# Reading a minibinder interface, edit by edit

Target, a STAS/SEC14 domain-containing protein from an Anaerolineae bacterium: MSYQITKHLEDRYIVVEHGEDYDVQTEVQNVIGDTIAIFNSVEKPIFVILDFSKAKLNFQDVLVGGNAAARGEDSPFSHPKVRQTLFVTNNRALKMSADGFKNEVFGGHDIPVFDSVDQALAYIRSKRWASA

Starting binder, 90 residues: MSEEEEEEEEEEEEDKFFFKMMLKIWKIFRLLDKKGKDAEGVEKKLMDLAQKVYDDPDNEEYIEAFEKFVEEVLKALESDDDDEFFRRFR

Structure prediction before any mutation:
């Protein structure tokens, strides 16, 4: 498989690394299924870092992935065990998709976008004390 | 006469156009859900036309082809007998 999920559950987050060979058209449902299985296994909500920094996605790929993810109540972004989904990417179309998910028609999800996993982790740490 | 400001406005308008195109396509995909497998060819053509616009947004012919196909798809979805339309794109 061309993606890897690294669990940091003691710190309440996971990282989904999408590799250079990741093919959204054949693999997005596998990623969704694997992440939902993790969500169902945890007791407390977790942050989800979707790392696309190595992926090679064109506009069509983003349309496919976004359509799969933006299916209302079945969206992995709205799962009760997801505290917040974070994107790591420089891809212009992926940044647009994050803004699209803020639209109420697509669930109204606030999905911050970062240039690196380290920046996403800094964000998660800042929310640790603000979540009360 | 700020040519630099004019270029920045054109880039912002292009981004707004791509964003609106993306949202429009997602809404159309939801309308096509009721067609299931029969919509696959139409979905592929819609994505191919959108990709061409994204790759060359100054090409008016690509924009016109995309917009015309969107209208054809929406018109077919309103029709009582749309099977012929969707068969063309298998």
């Amino acid at each position: 498989m061309s993606y890897q999920i690294t669990k940091h559950l003691e710190d309440r987050y996971i990282v989904v690394e999408h590799g250079e060979d990741y093919d959204v058209q054949t693999e997005v449902q596998n990623v969704i299924g694997d992440t939902i299985a993790i969500f169902n296994s945890v007791e407390k909500p977790i942050f989800v870092i979707l790392d696309f920094s190595k992926a090679k996605l064109n506009f069509q790929d983003v349309l496919v992935g976004g359509n799969a993810a933006a299916r209302g109540e079945d969206s992995p972004f709205s799962h009760p065990k997801v505290r917040q989904t974070l994107f790591v990417t420089n891809n212009r179309a992926l940044k647009m998709s994050a803004d699209g998910f803020k639209n109420e028609v697509f669930g109204g999800h606030d999905i911050p976008v970062f240039d690196s996993v380290d920046q996403a982790l800094a964000y998660i740490r800042s929310k640790r004390w603000a979540s009360a | 006469m700020s040519e630099e400001e004019e270029e920045e406005e054109e880039e912002e308008e292009e981004d707004k156009f791509f964003f609106k195109m993306m949202l429009k396509i997602w809404k159309i995909f939801r309308l096509l859900d009721k067609k299931g497998k029969d919509a696959e060819g139409v979905e592929k053509k819609l994505m191919d036309l959108a990709q061409k616009v994204y790759d060359d947004p100054d090409n008016e012919e690509y924009i016109e082809a995309f917009e015309k196909f969107v209208e054809e798809v929406l018109k077919a979805l309103e029709s009582d007998d749309d099977d012929e339309f969707f068969r063309r794109f298998r």

The target site spans two helical stretches, Phe59 to Asn67 and Arg92 to Phe101, with Asn58, Arg71, Val105 and Phe106 in nearby loops. The binder meets it with helices 1 and 2.

All structures here are computed, and every outcome comes from comparing predicted interfaces, not from measurement. Each variant is built on, and compared with, the best design so far, called the reference. Edited residues always belong to the binder, and the partners they touch belong to the target.

## The surface around the target's Phe59 and Leu63

Variant 1. What follows from methionine in place of Leu23, phenylalanine in place of Ile25, arginine in place of Lys45 and alanine in place of Met47? Leu23 touches Phe106, Ile25 touches Leu63, Met47 meets Gln60 and Val64, and Lys45 has no regular partner.

Prediction: Binding is improved, and this variant becomes the reference. Met23 adds Gly100 and Phe25 adds Asn67. Ala47 keeps only Gln60, while the binder's Glu43 now reaches Val64 and hydrogen-bonds to Asn67. The smaller alanine may make room for a closer fit, though no edit is isolated.

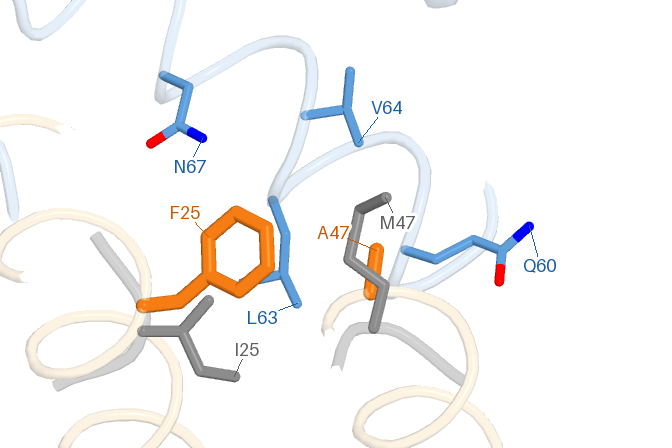
Alanine in place of Met47 and phenylalanine in place of Ile25 near Gln60, Leu63, Val64 and Asn67, with old side chains gray, new ones orange and target residues blue. Each close-up shows one of several predicted models, with close polar atoms joined by dashes; only those that persist from model to model count as bonds in the text.

Variant 2. How does the binder fare with tyrosine in place of Glu11, leucine in place of Met22, serine in place of Lys44 and aspartate in place of Tyr54? Met22 nestles among Phe59, Leu63, Met96 and Ser97. Tyr54 rests against Phe59, Glu11 grazes Arg92, and Lys44 is free.

Prediction: The set is very damaging, and the complex cannot be modelled reliably. Branched leucine may fit less well than flexible methionine, and aspartate would put charge beside a nonpolar ring.

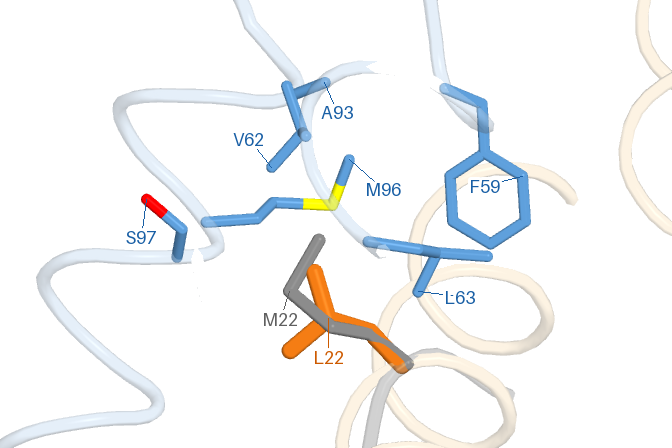
Leucine in place of Met22, with the target's Phe59, Leu63, Met96 and Ser97.

Variant 3. What about leucine in place of Phe19, phenylalanine in place of Met22, glutamine in place of Phe29 and threonine in place of Asp33? Phe19 covers Met96, Asp99 and Gly100, Met22 lies between the target helices, Phe29 touches Asn67, and Asp33 forms a salt bridge with Arg71.

Prediction: This ranks far lower. Phe22 adds Val62 and Ala93, but Leu19 only skims the surface and the salt bridge disappears. The bulky ring at 22 may hold neighboring residues away from the target.

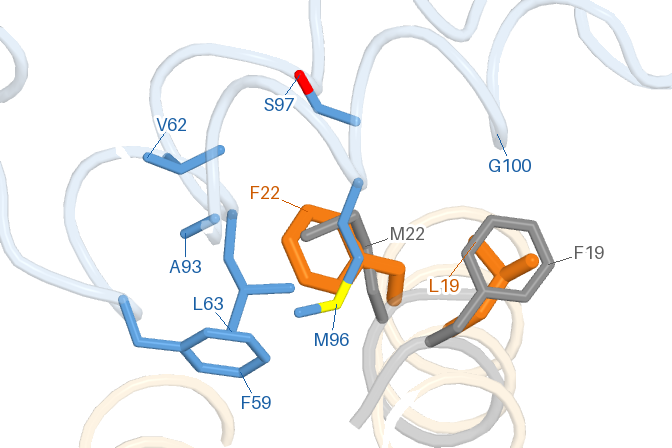
Phenylalanine in place of Met22 and leucine in place of Phe19, near the target's Phe59, Val62, Ala93, Met96 and Gly100.

## Along helix 1 toward the target's loops

Variant 4. What comes of leucine in place of Phe19, proline in place of Lys27, glutamine in place of Arg30 and glutamate in place of Asp48? Phe19 lies over Met96, Asp99 and Gly100. Lys27 and Arg30 touch Phe106, Arg30 also hydrogen-bonds to the Val105 backbone, and Asp48 brushes Gln60.

Prediction: Binding is sharply reduced. Leu19 misses Gly100, and Gln30 bonds to the Ala70 backbone instead. Pro27 still touches Phe106, but proline lacks the backbone hydrogen a helix needs and probably distorts it.

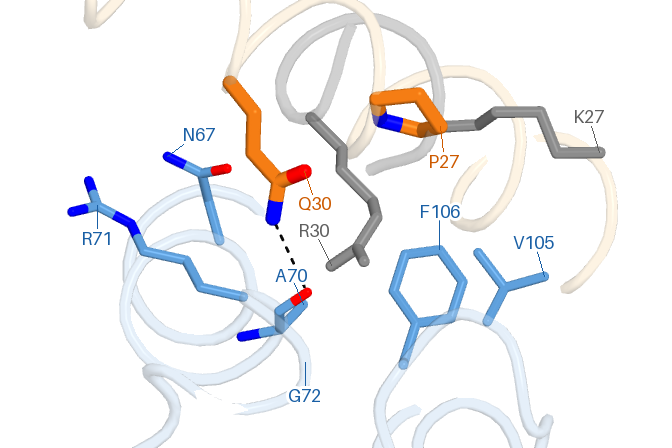
Glutamine in place of Arg30 and proline in place of Lys27, near the target's Ala70, Val105 and Phe106.

Variant 5. What happens with asparagine in place of Glu11, asparagine in place of Phe25, arginine in place of Phe29 and glutamate in place of Ala50? Glu11 grazes Arg92, Phe25 touches Leu63, both phenylalanines meet Asn67, and Ala50 sits against Phe59.

Prediction: The variant ranks far below the reference, with no dependable binding position. Glu50 is a plausible cause, since it would crowd a charge against Phe59.

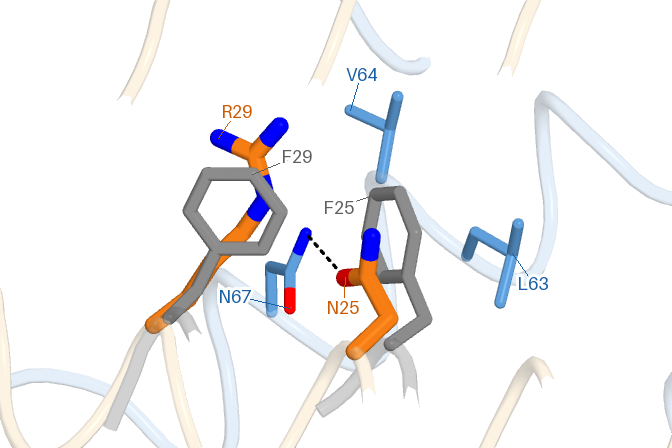
Asparagine in place of Phe25 and arginine in place of Phe29, with the target's Leu63, Val64 and Asn67.

Variant 6. What is the effect of glutamate in place of Asp15, threonine in place of Met23, valine in place of Trp26 and glutamate in place of Asp33? Asp15 pairs with Arg92, Asp33 with Arg71, and Met23 touches Gly100 and Phe106. Trp26 hydrogen-bonds to the Leu63 backbone amid Gly66, Asn67, Ala70, Ser97, Gly100, Phe101 and Phe106.

Prediction: These edits are expected to reduce affinity greatly. Val26 retains only Asn67 and Phe106, Thr23 shifts to Val105, and neither glutamate keeps its salt bridge. Valine probably leaves the tryptophan's pocket largely empty.

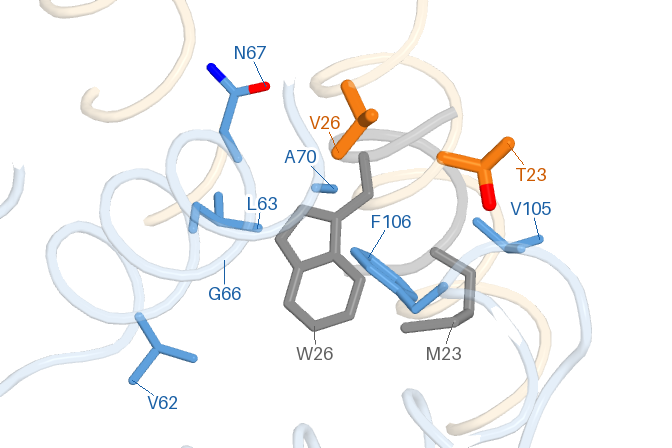
Valine in place of Trp26 and threonine in place of Met23, near the target's Leu63, Asn67, Val105 and Phe106.

Variant 7. What results from alanine in place of Arg30, glycine in place of Asp33, alanine in place of Val70 and isoleucine in place of Leu77? Arg30 meets Val105 and Phe106, Asp33 pairs with Arg71, and the other two, in helix 3, are off the interface.

Prediction: Binding is essentially unchanged, and the reference stays. Ala30 and Gly33 only brush Arg71. The lost polar links may be worth little because water competes for them at the rim.

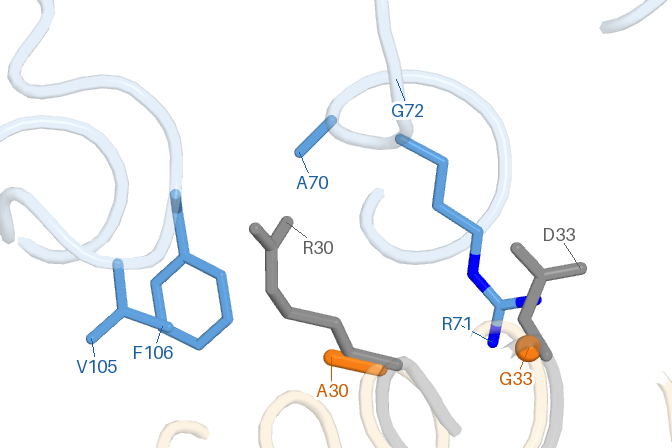
Alanine in place of Arg30 and glycine in place of Asp33, near the target's Arg71, Val105 and Phe106.

## The target's Met96 face and its flanks

Variant 8. What follows from leucine in place of Glu11, histidine in place of Phe18, isoleucine in place of Met22 and alanine in place of Glu43? Glu11 grazes Arg92. Phe18 and Met22 share Phe59 and Met96, Met22 also reaches Leu63 and Ser97, and Glu43 meets Val64 and Asn67.

Prediction: The edits weaken binding severely. His18 gains a hydrogen bond to Arg92 but loses Phe59, Ile22 loses Ser97, and Ala43 loses both partners. With leucine and phenylalanine at 22 also in poor variants, methionine's slender shape may matter.

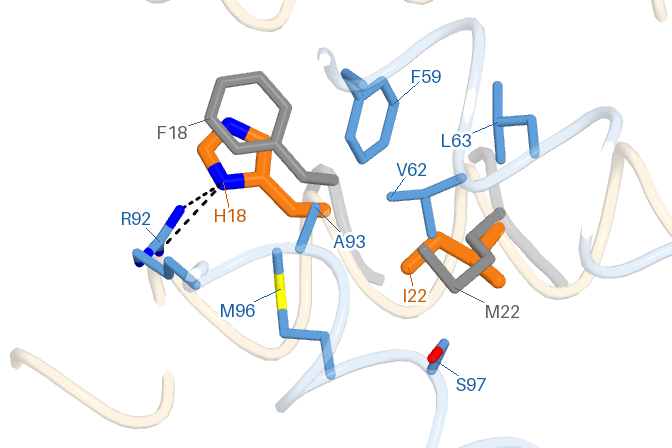
Isoleucine in place of Met22 and histidine in place of Phe18, near the target's Phe59, Arg92, Met96 and Ser97.

Variant 9. How about lysine in place of Glu11, tryptophan in place of Phe18, glutamine in place of Arg30 and methionine in place of Tyr54? Glu11 is near Arg92, Phe18 touches Phe59 and Met96, Arg30 meets Val105 and Phe106, and Tyr54 borders Phe59.

Prediction: It ranks much lower, and no trustworthy complex emerges. Since an earlier variant tolerates losing Arg30, an oversized Trp18 or the missing Tyr54 ring seems likelier to blame.

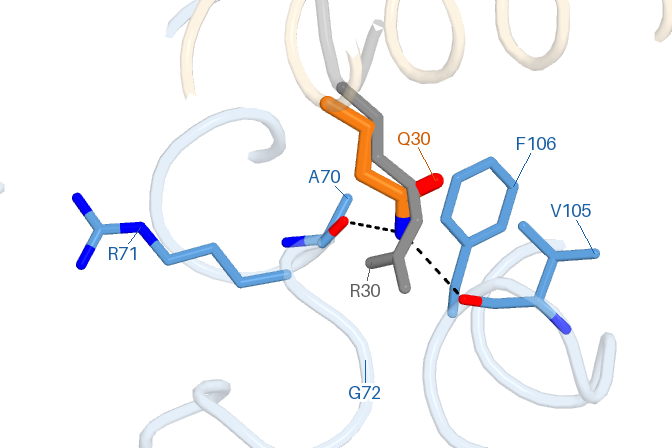
Glutamine in place of Arg30, with the target's Ala70, Val105 and Phe106.

Variant 10. What happens with methionine in place of Phe19, proline in place of Lys27, valine in place of Glu43 and lysine in place of Tyr54? Phe19 covers Met96, Asp99 and Gly100, Lys27 touches Phe106, Glu43 meets Val64 and Asn67, and Tyr54 touches Phe59.

Prediction: The combination is highly damaging and leaves the binder's placement uncertain. A mid-helix proline and the loss of two aromatic rings could each contribute.

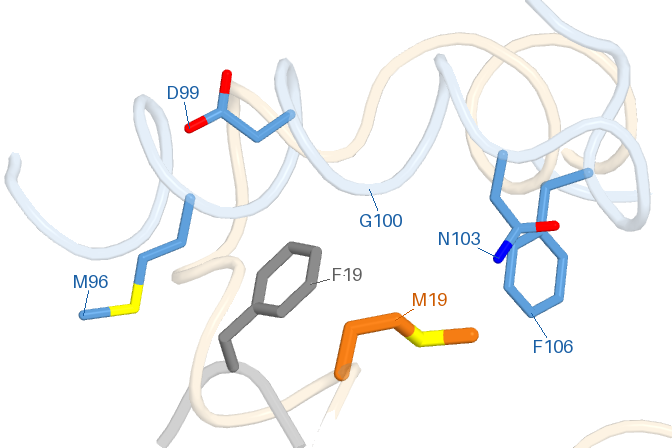
Methionine in place of Phe19 near the target's Met96, Asp99 and Gly100, with the variant laid onto the reference pose.

## The edges near the target's Asn67, Phe106 and Gln60

Variant 11. What comes of arginine in place of Glu11, tyrosine in place of Phe29, lysine in place of Arg30 and glycine in place of Ala50? The old residues neighbor Arg92, Asn67, the Val105 and Phe106 loop, and Phe59, respectively.

Prediction: The set is tolerated but not adopted. Tyr29 keeps Asn67, Lys30 keeps the Val105 hydrogen bond, and Arg11 and Gly50 make only slight contact. The similar chemistry at 29 and 30 probably preserves the fit.

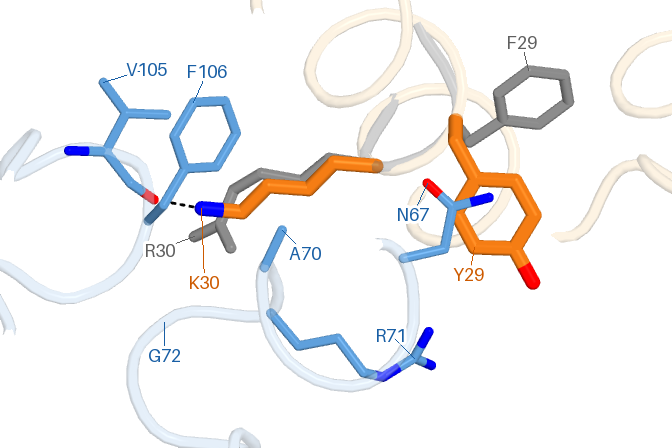
Lysine in place of Arg30 and tyrosine in place of Phe29, near the target's Asn67, Val105 and Phe106.

Variant 12. What about alanine in place of Met23, phenylalanine in place of Lys27, valine in place of Phe29 and lysine in place of Tyr54? Met23 touches Gly100 and, like Lys27, Phe106. Phe29 meets Asn67, and Tyr54 meets Phe59.

Prediction: Binding is reduced. Ala23 loses Gly100 and Phe27 hardly reaches Phe106. Lys54 still touches Phe59, but the binder's Gln51 no longer rests against it, and Glu14 loses its salt bridge to Arg92. Thinner nonpolar cover may be responsible.

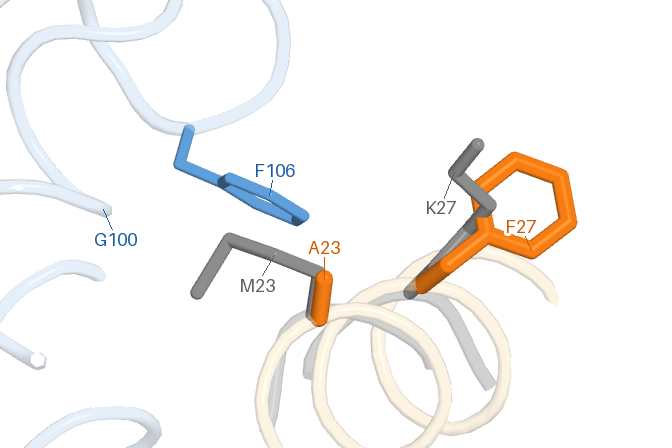
Alanine in place of Met23 and phenylalanine in place of Lys27, with the target's Gly100 and Phe106.

Variant 13. What is the effect of leucine in place of Phe17, threonine in place of Phe25, glutamine in place of Lys44 and lysine in place of Arg45? Only Phe25 has regular partners, Leu63 and Asn67.

Prediction: It ranks level with the reference, which stays. Thr25 keeps Leu63, while the binder's positions 25, 26 and 43 all lose Asn67. Those contacts appear dispensable.

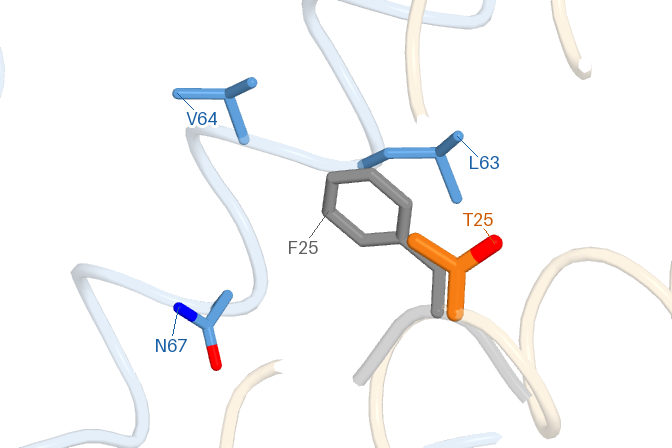
Threonine in place of Phe25, with the target's Leu63, Val64 and Asn67.

Variant 14. What results from lysine in place of Glu6, glutamine in place of Leu31, glutamate in place of Asp48 and glycine in place of Asp80? Asp48 brushes Gln60, and the rest have no lasting target contact.

Prediction: Affinity is expected to stay about the same, and nothing is carried forward. Glu48 still only brushes Gln60, as suits a peripheral position.

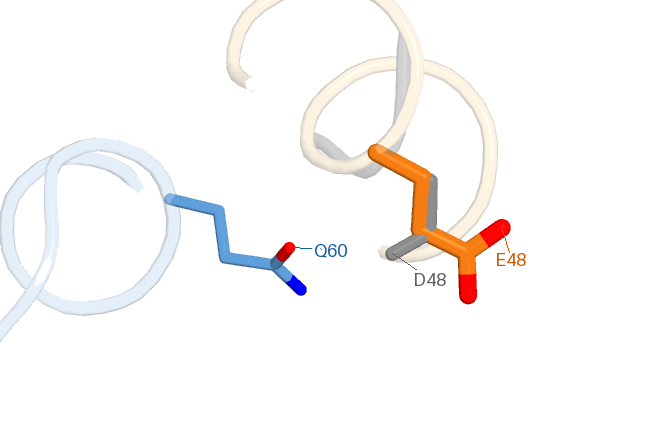
Glutamate in place of Asp48, beside the target's Gln60.

Variant 15. How does the binder fare with arginine in place of Glu11, methionine in place of Phe29, glutamine in place of Asp48 and tyrosine in place of Phe89? Glu11 grazes Arg92, Phe29 touches Asn67, Asp48 brushes Gln60, and Phe89 is off the interface.

Prediction: The set is advantageous and becomes the reference. Arg11 lies against Arg92 and Met29 keeps Asn67, which the binder's Phe25 loses. These contacts do not clearly explain the gain, and Arg11 also appears in a neutral variant.

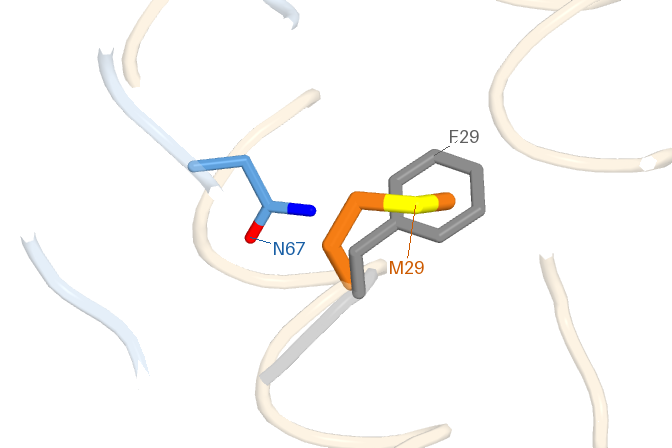
Methionine in place of Phe29, beside the target's Asn67.

## Between the target's two helices

Variant 16. What follows from leucine in place of Phe18, serine in place of Lys27, lysine in place of Glu64 and isoleucine in place of Phe86? Phe18 touches Phe59 and Met96, Lys27 touches Phe106, and the others have no target partner.

Prediction: Binding is about unchanged, so the reference remains. Leu18 keeps only Met96, and Ser27 scarcely meets Phe106. A medium nonpolar side chain seems enough at 18, and the earlier losses with Pro27 probably do not stem from removing lysine.

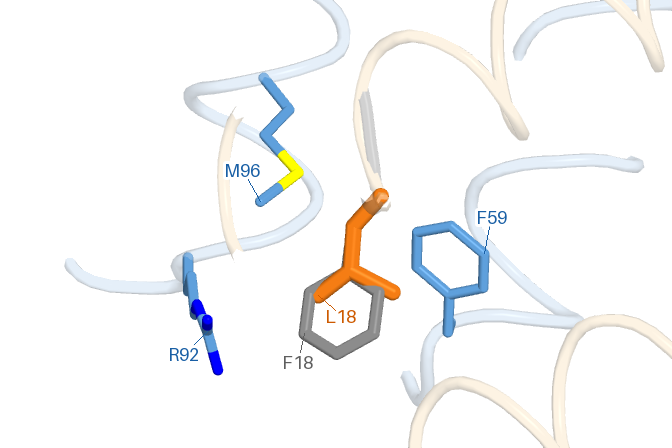
Leucine in place of Phe18, with the target's Phe59, Arg92 and Met96.

Variant 17. What happens with glutamine in place of Glu14, arginine in place of Phe19, leucine in place of Phe25 and asparagine in place of Trp26? Glu14 pairs with Arg92, Phe19 covers Met96, Asp99 and Gly100, Phe25 touches Leu63, and Trp26 fills its pocket beside Phe101.

Prediction: The variant ranks far lower. Gln14 hydrogen-bonds to Arg92, Arg19 forms a salt bridge with Asp99, and Leu25 adds Phe59, but Asn26 retains only Phe106. The new contacts apparently cannot replace the aromatic rings.

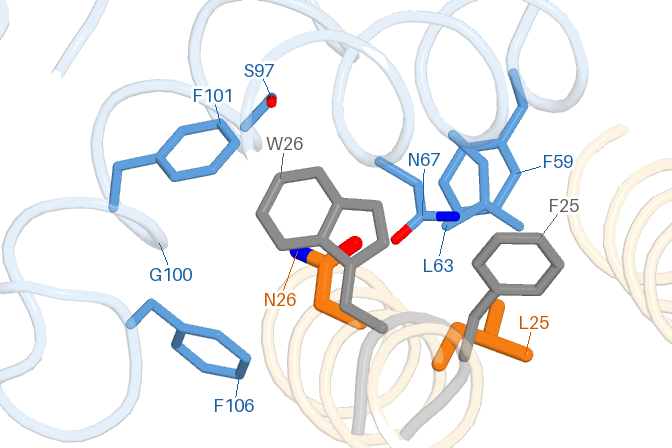
Asparagine in place of Trp26 and leucine in place of Phe25, near the target's Phe59, Leu63, Phe101 and Phe106.

## The whole interface

The best design is variant 15, which also carries the edits of variant 1. It ranks above the start and has a confidently predicted interface.

Final sequence: MSEEEEEEEEREEEDKFFFKMMMKFWKIMRLLDKKGKDAEGVEKRLAQLAQKVYDDPDNEEYIEAFEKFVEEVLKALESDDDDEFFRRYR

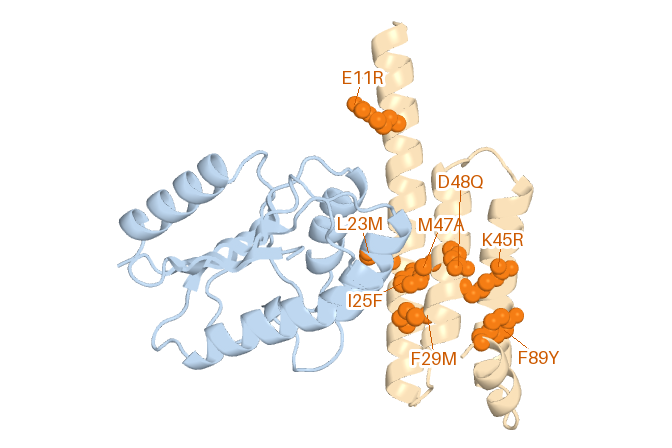
The final complex, with the target pale blue, the binder pale orange and side chains that differ from the start as orange spheres.

The predictions favor a nonpolar core on the binder: tryptophan at 26 for the pocket by the target's Leu63 and Phe101, methionine at 22 between Phe59 and Met96, phenylalanine at 19 over Gly100, and tyrosine at 54 beside Phe59. Every variant replacing one of these ranks lower, though always with other edits present.

Around that core, they favor methionine at binder position 23, phenylalanine or leucine at 18, and small residues at 47 and 50. The binder's Glu14 and Asp15 pair with the target's Arg92, and its Gln51, never edited, hydrogen-bonds to the backbone of the target's Phe59 and Gln60. Binder positions 11, 25, 29, 30, 33 and 48 accept some variety.

The predictions argue against proline within helix 1, new charges against the target's Phe59, and trading buried aromatic rings for polar contacts.